Mutational analysis of a minibinder against queuine tRNA-ribosyltransferase

The surface covered by the binder comprised the edge of a β-strand and an adjacent helical face of queuine tRNA-ribosyltransferase from Bacillota. In the starting model, the third strand of the 68-residue minibinder paired with that edge, while its first helix lay against nonpolar target side chains bordered by charged ones. All structures and effects on binding described here were computed predictions, and none was measured at the bench.

Target sequence: MESAKFLADLDMTGYGIGGLSVGEPKPIKYEMLETLMPHMPTDRPRYLMGVGSPDCLVEGAIRGVDMFDCVLQTRIARNGLALTGRGKRMLRNATFEHDFTVIEEGCDCYACRNGFTRAYLRHLVKCKEILASQLITLHNLRFSLRLMEQVRSAIEEDRLLTFRNELAAQGAFD

Starting binder sequence: GVFVEATGNMFLIRAEDGGGRPRPFLALENEPAVIDALLEIFAVMDLSEEDKREAREALERMREELEQ

The two are predicted to dock like this:
């Protein structure tokens, strides 16, 4: 309660929720959101700072968060981490050395659409080529936008919890 | 559709307001790498030509302001 009211201050865009991502386990963070959200003002968007993972976006939306401050998409891309509907892919890992598939089949981002393979991106990441960061950033941003489209659709169809469970079952949060 | 709005050091990617229910959206860093990526993404997304034009213009305006 008190932290939420303190953090819901002079932001002209809406009310920011900070301080929840300073190392606590995710179940604790989500429990704090459940406690906090019913007591926050609703006359402006309430946004969660310091997030970007698929589970945080979906679990935050379930708990009523209106907006997500996603500052991590470029940062994780620079380290070779790609987001997919079946889990994260740290492209530096040796398991991708001979993986000649795209980051995510069916994705319309520039990298996936043009056939940049996980193996090729891995090579670029290990060589510290800026092209790797650019291509993975393109994918991670497109993925996050698509996920938010799906979350909004699930809210409209009153099936957000079902959607969350489907994502979990397919490994999207791994 | 989808539209872009600048605010401070961030910009918002918002869904069309279709009935007053809160609809979750992303706030992304207002930095050149994000702007350039979004310009590419919106050019190929399944959006009306008007939505694509408005998104492009907003992103180009943000990029110009950031470079000043």
């Amino acid at each position: 309660m008190e932290s939420a009211k303190f953090l819901a201050d002079l932001d002209m865009t809406g009310y920011g929720i900070g301080g929840l991502s300073v190392g606590e386990p995710k179940p604790i963070k989500y429990e704090m959101l459940e406690t906090l959200m019913p007591h926050m003002p609703t006359d402006r968007p309430r946004y969660l700072m310091g997030v970007g993972s698929p589970d945080c976006l979906v679990e935050g939306a379930i708990r009523g968060v209106d907006m997500f401050d996603c500052v991590l998409q470029t940062r994780i891309a620079r380290n070779g981490l790609a987001l997919t509907g079946r889990g994260k892919r740290m492209l530096r890992n040796a398991t991708f050395e001979h993986d000649f598939t795209v980051i995510e089949e069916g994705c319309d981002c520039y990298a996936c659409r043009n056939g940049f393979t996980r193996a090729y991106l891995r090579h670029l990441v290990k060589c510290k080529e800026i092209l790797a960061s650019q291509l993975i950033t393109l994918h991670n941003l497109r993925f996050s936008l698509r996920l938010m489209e799906q979350v909004r659709s699930a809210i409209e169809e009153d099936r957000l919890l079902t959607f969350r469970n489907e994502l979990a079952a397919q490994g999207a949060f791994d | 559709g989808v539209f872009v709005e600048a605010t401070g050091n961030m910009f918002l990617i918002r869904a069309e307001d279709g009935g007053g229910r809160p609809r979750p959206f992303l706030a992304l860093e207002n930095e050149p790498a994000v702007i350039d990526a979004l310009l590419e993404i919106f050019a190929v997304m399944d959006l009306s030509e008007e939505d694509k034009r408005e998104a492009r213009e907003a992103l180009e305006r943000m990029r110009e302001e950031l470079e000043q």

Each mutant was made from, and compared with, the best design at that point, termed the reference. Mutated positions all belong to the binder, and their partners are identified as target residues.

(1) Ala27Thr was combined with Leu38Glu. Ala27, in the third strand, contacted target Met67 and formed backbone hydrogen bonds with target Phe68 and Cys70; Leu38, in the first helix, grazed target Leu145. The mutant greatly underperformed the starting design in silico and could not be placed reliably. A β-branched residue may have crowded the strand pairing, or the new charge may have disturbed helix packing.

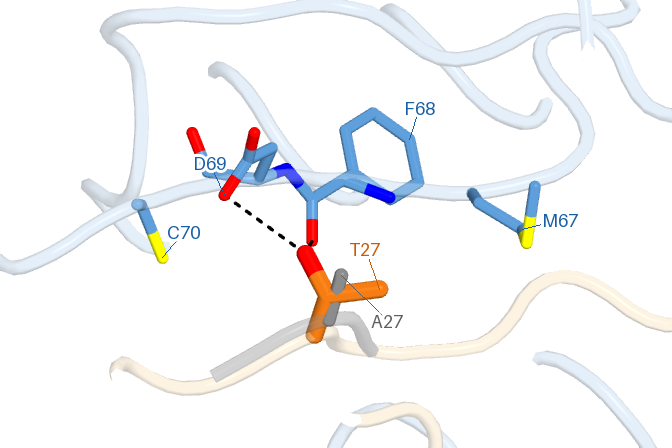
Ala27Thr beside target Met67, Phe68, Asp69 and Cys70, with the old side chain in gray, the new one in orange and target residues in blue. The close-ups each come from a single predicted structure, whose polar contacts are dashed; a bond that most other predictions lack is treated as absent in the text.

(2) Thr7Ile and Leu28Gln altered a first-strand contact with target Thr13 and a third-strand contact with target Leu141, respectively. In silico, the pair underperformed by a wide margin, leaving the binding mode uncertain. A polar amide plausibly suited the surface around target Leu141 poorly, although its effect was not isolated.

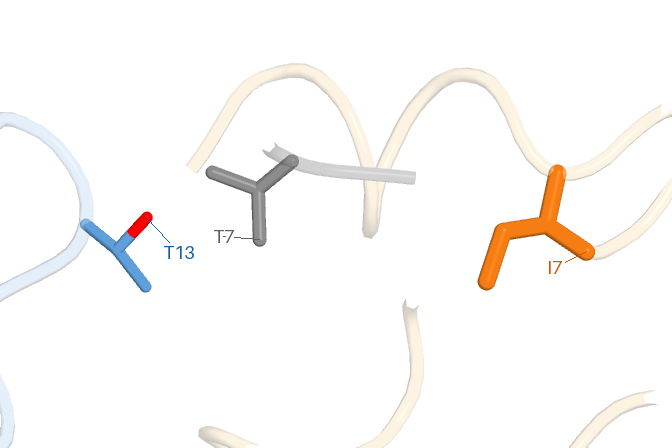
Thr7Ile near target Thr13, with the mutant superposed on the reference pose.

(3) Leu26Phe was paired with Glu31Trp. Leu26, in the third strand, nestled among target Ser144, Leu145 and Met148, whereas loop residue Glu31 only just reached target Thr74. This mutant underperformed severely in silico and gave no dependable complex. Either aromatic ring might have been too bulky, particularly at the closely surrounded position 26.

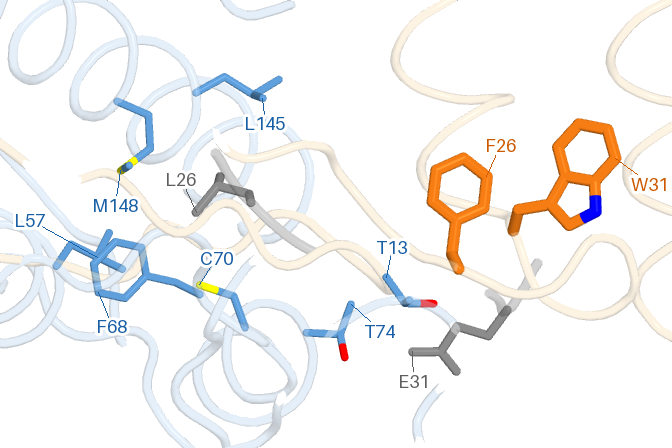
Leu26Phe and Glu31Trp overlaid on the reference pose, with target residues including Phe68, Thr74, Leu145 and Met148.

(4) Glu31Phe and Ala37Gly replaced the loop residue near target Thr74 and a first-helix alanine resting on target Leu138. Marked underperformance followed in silico, with no well-defined placement. Glycine may have loosened the helix and removed useful packing, but an aromatic residue at position 31 was also a possible cause, as in mutant 3.

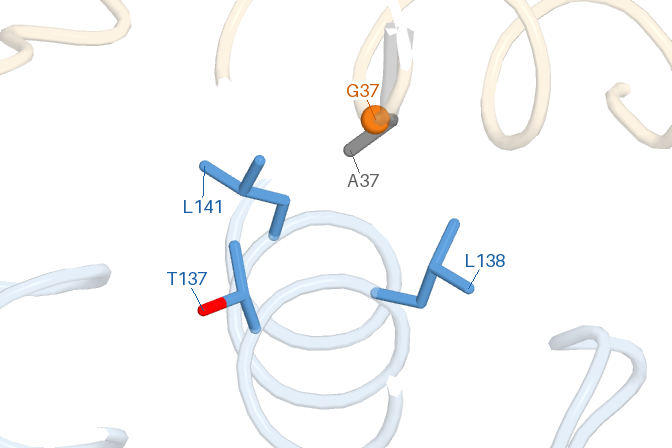
Ala37Gly superposed on the reference pose, beside target Thr137, Leu138 and Leu141.

(5) Leu12Phe, Leu28Gln and Ala37Phe changed residues that contacted target Met67, Leu141 and Leu138, respectively, the first from the second strand. The triple mutant heavily underperformed in silico, and its contacts could not be assigned reliably. The recurrence of Leu28Gln added to the suspicion against it, though the phenylalanines could also have crowded the interface.

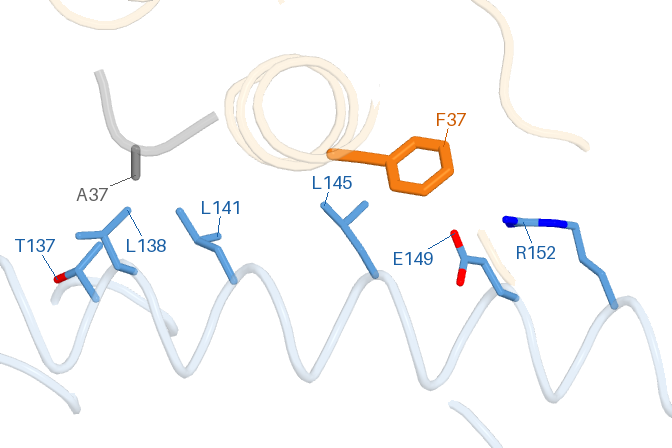
Ala37Phe overlaid on the reference pose, with target residues including Thr137, Leu138 and Leu141.

(6) Ala33Ile enlarged a first-helix residue that had no persistent target contact. It outperformed the starting design in silico and became the reference. Ile33 lay against target Ser133, Gln134 and Thr137, and binder Ile41 gained contact with target Leu138. The larger nonpolar side chain probably bridged a gap that alanine could not span, extending the helical interface.

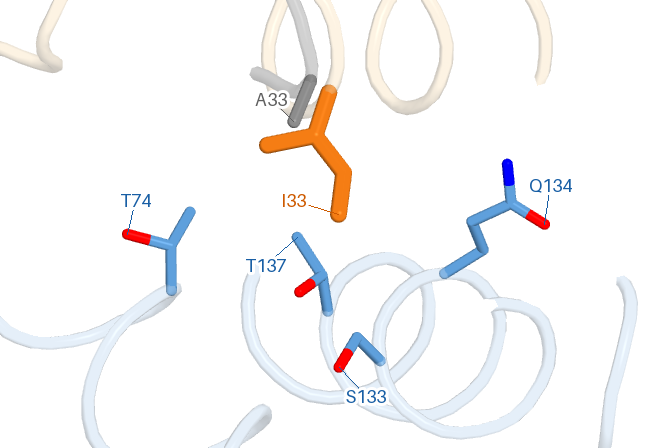
Ala33Ile with target Thr74, Ser133, Gln134 and Thr137.

(7) Arg23Lys and Ala27Glu both lay in the third strand. Arg23 now grazed target Asp66, while Ala27 contacted target Met67 and paired with target Phe68 and Cys70. The mutant underperformed in silico. Lys23 made only marginal contacts; Glu27 kept the backbone bonds but lost the packing and approached target Asp69. Repulsion between these carboxylates was a likely contributor.

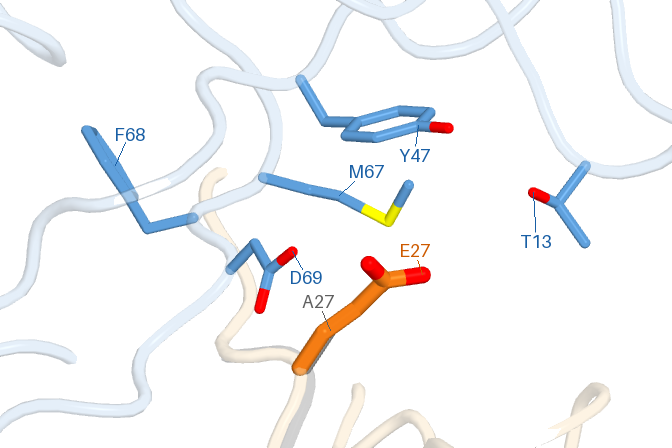
Ala27Glu with target residues including Met67, Phe68 and Asp69.

(8) Leu12Tyr, Phe25Met and Leu26Gln were introduced together. Leu12 lightly touched target Met67; Phe25 rested on that residue and paired with the backbone of target Asp66 and Phe68; Leu26 contacted target Ser144, Leu145 and Met148. In silico, the combination greatly underperformed, yielding no trustworthy arrangement. Burying a polar group at position 26 offered one plausible explanation.

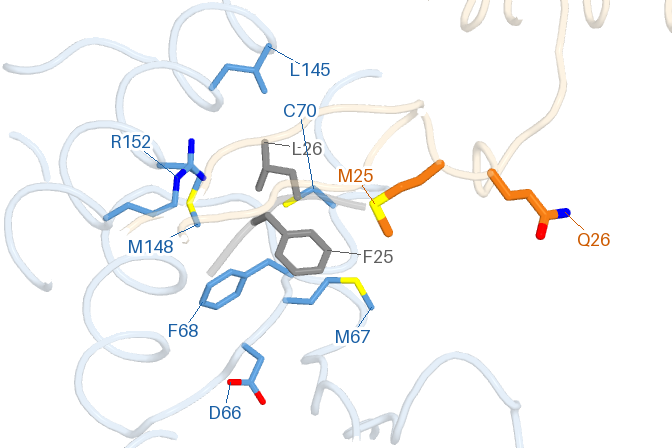
Phe25Met and Leu26Gln superposed on the reference pose, with target residues including Asp66, Met67, Phe68, Leu145 and Met148.

(9) Met10Val accompanied Pro24Val. Met10, in the second strand, skimmed target Asp69; Pro24, in the third, contacted target Asp66, Met148, Arg152 and Ile155. The mutant was comparable to the reference in silico and was not retained. Val10 grazed target Leu10, while Val24 kept contact with target Met148 and Arg152, including a backbone hydrogen bond to the latter. Valine apparently preserved enough of proline's role.

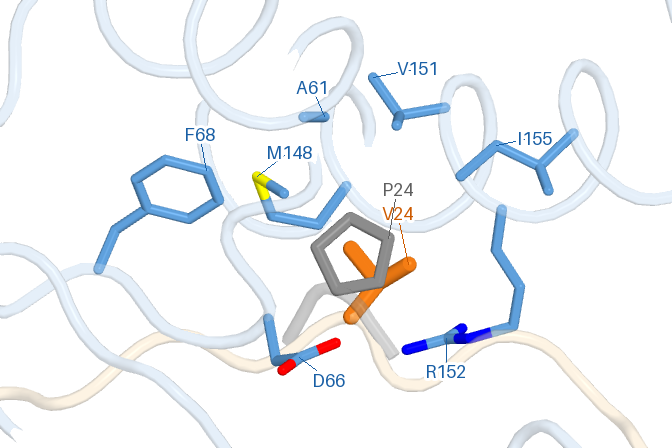
Pro24Val with target residues including Asp66, Met148, Arg152 and Ile155.

(10) Ala15Trp replaced a second-strand residue lying against target Arg152. Performance in silico was essentially unchanged, and the reference stood. Trp15 contacted target Leu145, Glu149 and Arg152, but binder Pro24 lost its backbone hydrogen bond to that arginine. The gain and loss may have offset each other.

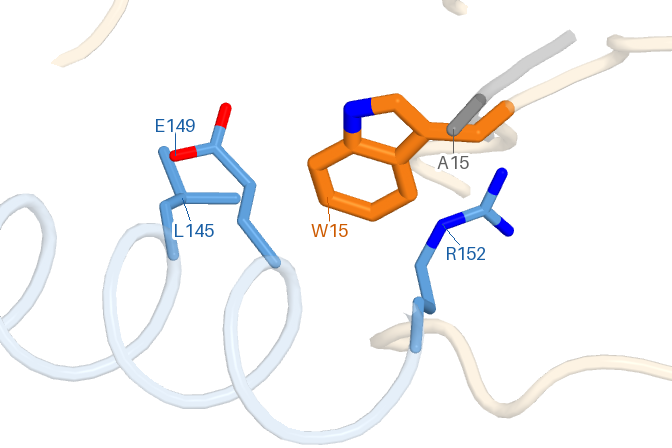
Ala15Trp with target Leu145, Glu149 and Arg152.

(11) Phe25Gln and Glu29Pro modified the third strand, where Phe25 contacted target Met67 and paired with target Asp66 and Phe68, and Glu29 touched target Val71. This mutant outperformed the reference in silico, and both mutations were carried forward. Gln25 kept the backbone bonds without the side-chain packing, and Pro29 still met target Val71. Binder Pro24 and Ala27 lost contact with target Met148 and Met67, respectively, so the contacts did not explain the improvement.

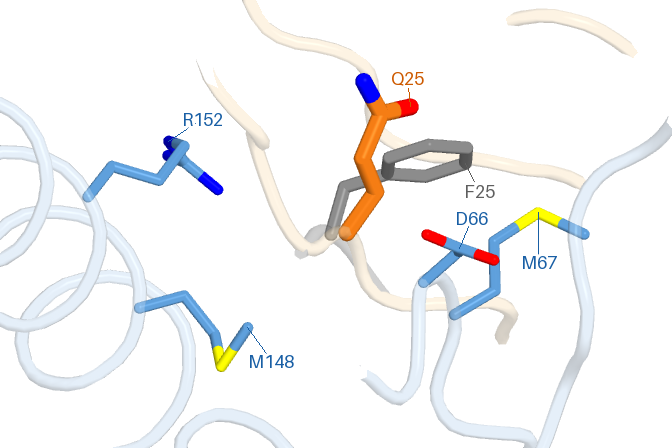
Phe25Gln with target Asp66, Met67, Met148 and Arg152.

(12) Thr7Gly, Pro24Trp and Glu31Thr were combined. Thr7 contacted target Thr13; Pro24 met target Ala61 and Ile155 and hydrogen-bonded through its backbone to target Arg152; Glu31 grazed target Thr74. The mutant roughly matched the reference in silico and was set aside. The binder shifted, with Trp24 against target Met148, Glu149 and Arg152, while Gly7 and Thr31 made little or no contact. Binder Leu26 exchanged target Leu57 and Ser144 for Cys70, suggesting that packing was redistributed without net benefit.

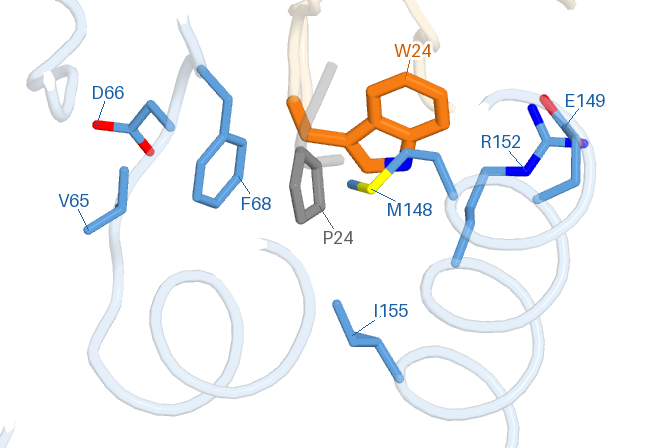
Pro24Trp with target residues including Met148, Glu149, Arg152 and Ile155.

(13) Arg23Asn removed an arginine that formed a salt bridge with target Glu156 but also lay against the like-charged target Arg152. No appreciable difference emerged in silico, and arginine was kept. Asn23 only brushed target Asp66 and Arg152, while binder Pro24 regained target Met148. Losing an attraction and a repulsion together may have had little net effect.

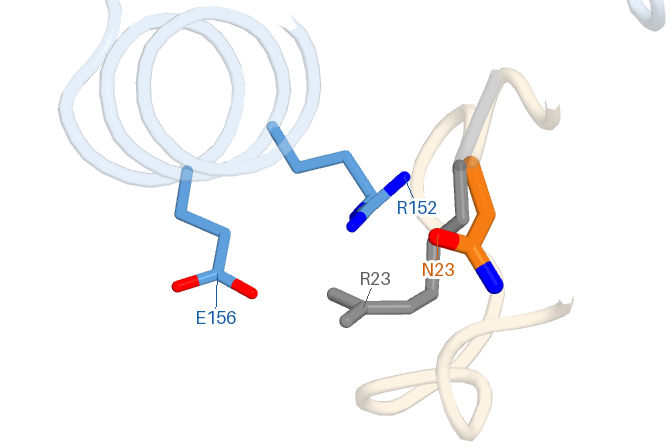
Arg23Asn with target Arg152 and Glu156.

(14) Pro24Trp and Glu31Thr were next combined with Leu28Val. Pro24 contacted target Ala61, Arg152 and Ile155, Leu28 rested on target Leu141, and Glu31 skimmed target Thr74. In silico, the mutant outperformed the reference, which it replaced. Trp24 covered target Leu145, Met148, Glu149 and Arg152 and hydrogen-bonded to the glutamate. Val28 made only light contacts and Thr31 no persistent ones, while binder Leu26 gained target Phe68 and Cys70. The indole, a broad ring with a hydrogen-bond donor, plausibly suited this partly polar patch, but mutant 12 suggested that any benefit depended on the accompanying residues.

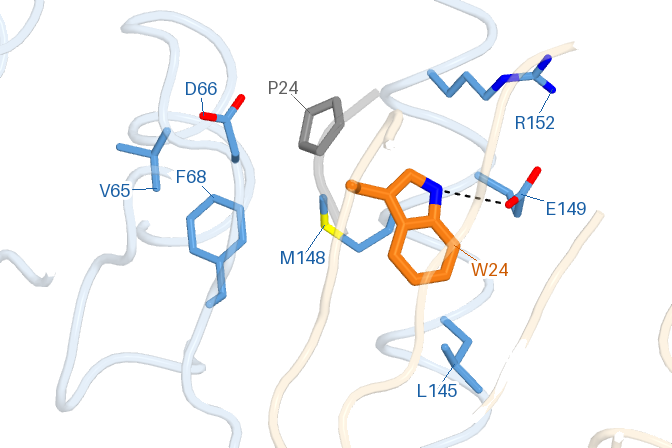
Pro24Trp with target residues including Leu145, Met148, Glu149 and Arg152.

(15) Met10Arg was paired with Val44Thr. Met10 now contacted target Val71, and Val44, in the first helix, lay at the fringe of target Asp108, Arg113 and Arg142. The mutant performed on a par with the reference in silico and was not adopted. Arg10 formed a salt bridge with target Asp69, Thr44 grazed target Arg113, and binder Ile41 lost target Leu145. The charge pair may merely have compensated for lost packing.

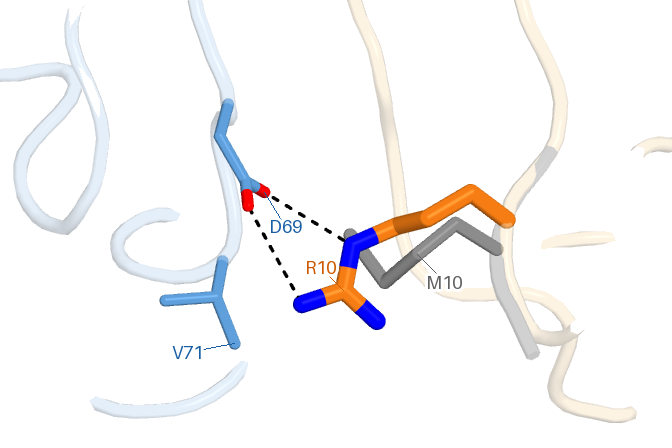
Met10Arg with target Asp69 and Val71.

(16) Met10Arg was then paired with Phe11Ile. Met10 rested on target Val71, whereas its second-strand neighbour Phe11 had no sustained target contact. This pair outperformed the reference in silico and was carried forward. Arg10 again bridged to target Asp69, Ile11 stayed off the interface, and binder Leu26 and Ile41 lost target Cys70 and Leu145, respectively. Comparison with mutant 15 suggested either a benefit from Ile11 within the binder's fold or a cost of Thr44; the contacts did not settle this.

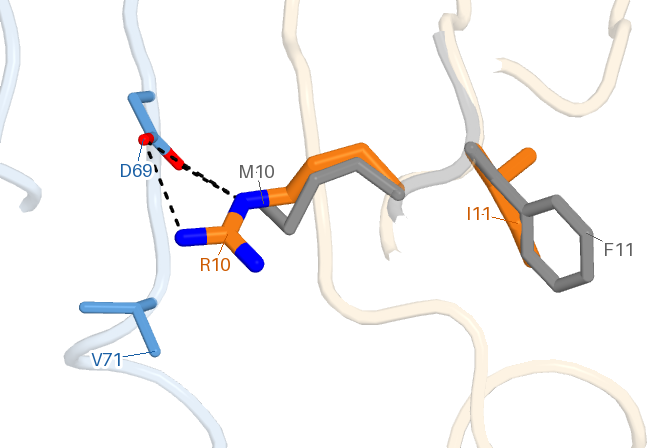
Met10Arg and Phe11Ile with target Asp69 and Val71.

(17) Arg10Glu reversed the charge of the residue bridging to target Asp69. The result in silico was about level with the reference, which was retained. Glu10 sat near the like-charged aspartate without evident penalty, implying that the salt bridge contributed little to predicted binding.

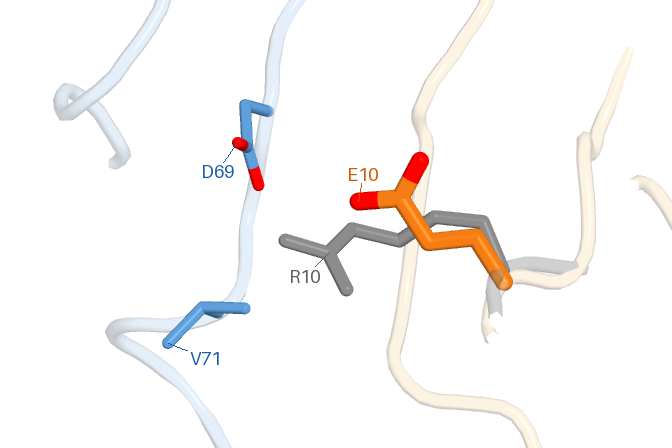
Arg10Glu with target Asp69 and Val71.

(18) Arg23Val, Trp24Val and Gln25Phe changed consecutive third-strand residues. Arg23 formed a salt bridge with target Glu149, Trp24 hydrogen-bonded to that glutamate and covered its helical neighbours, and Gln25 contacted target Met67 while pairing with the target strand. The mutant greatly underperformed in silico. Val23 touched target Arg152; Val24 met target Phe68, Met148 and Val151; Phe25 kept the pairing and contacted target Pro45, Asp66 and Met67. Binder Leu26 and Val28 lost target Phe68 and Leu141, respectively. Because Val24 and Phe25 had been tolerated together in mutant 9, the cost probably depended on context, perhaps through losing both interactions with target Glu149.

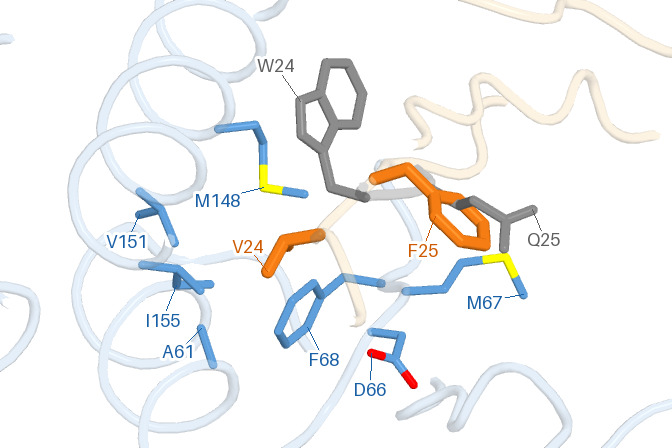
Trp24Val and Gln25Phe with target residues including Asp66, Met67, Phe68, Met148 and Val151.

The best design overall was mutant 16, which far outperformed the starting design in silico and had a confidently predicted interface. It carried Met10Arg, Phe11Ile, Pro24Trp, Phe25Gln, Leu28Val, Glu29Pro, Glu31Thr and Ala33Ile.

Final binder sequence: GVFVEATGNRILIRAEDGGGRPRWQLAVPNTPIVIDALLEIFAVMDLSEEDKREAREALERMREELEQ

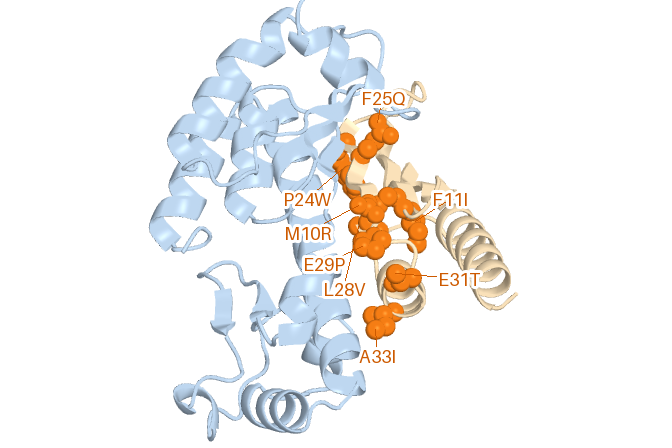
The final complex, with the target in pale blue, the binder in pale orange and side chains differing from the start as orange spheres.

Taken together, the predictions favored a binder strand whose positions 25 and 27 paired with the backbone of target Asp66, Phe68 and Cys70. The preferred side chains were a small alanine at 27, leucine at 26 against target Leu145 and Met148, and an aliphatic residue at 28 against target Leu141. Tryptophan at 24, reaching target Glu149, was favored in combination with other mutations, as were glutamine at 25 and proline at 29. On the binder helix, Ala37 and Ile41 covered target Leu138, and isoleucine at 33, against target Gln134 and Thr137, provided the only gain traced to a single mutation.

The predictions disfavored mutants with threonine or glutamate at binder position 27, phenylalanine or glutamine at 26, glutamine at 28, glycine or phenylalanine at 37, or aromatic residues at 12 or 31, although each was tested only alongside other changes. Replacing positions 23 to 25 together in the final design was also costly. Charge at position 10 appeared to matter little, and the modelled interface seemed to depend chiefly on strand pairing flanked by closely fitted nonpolar side chains.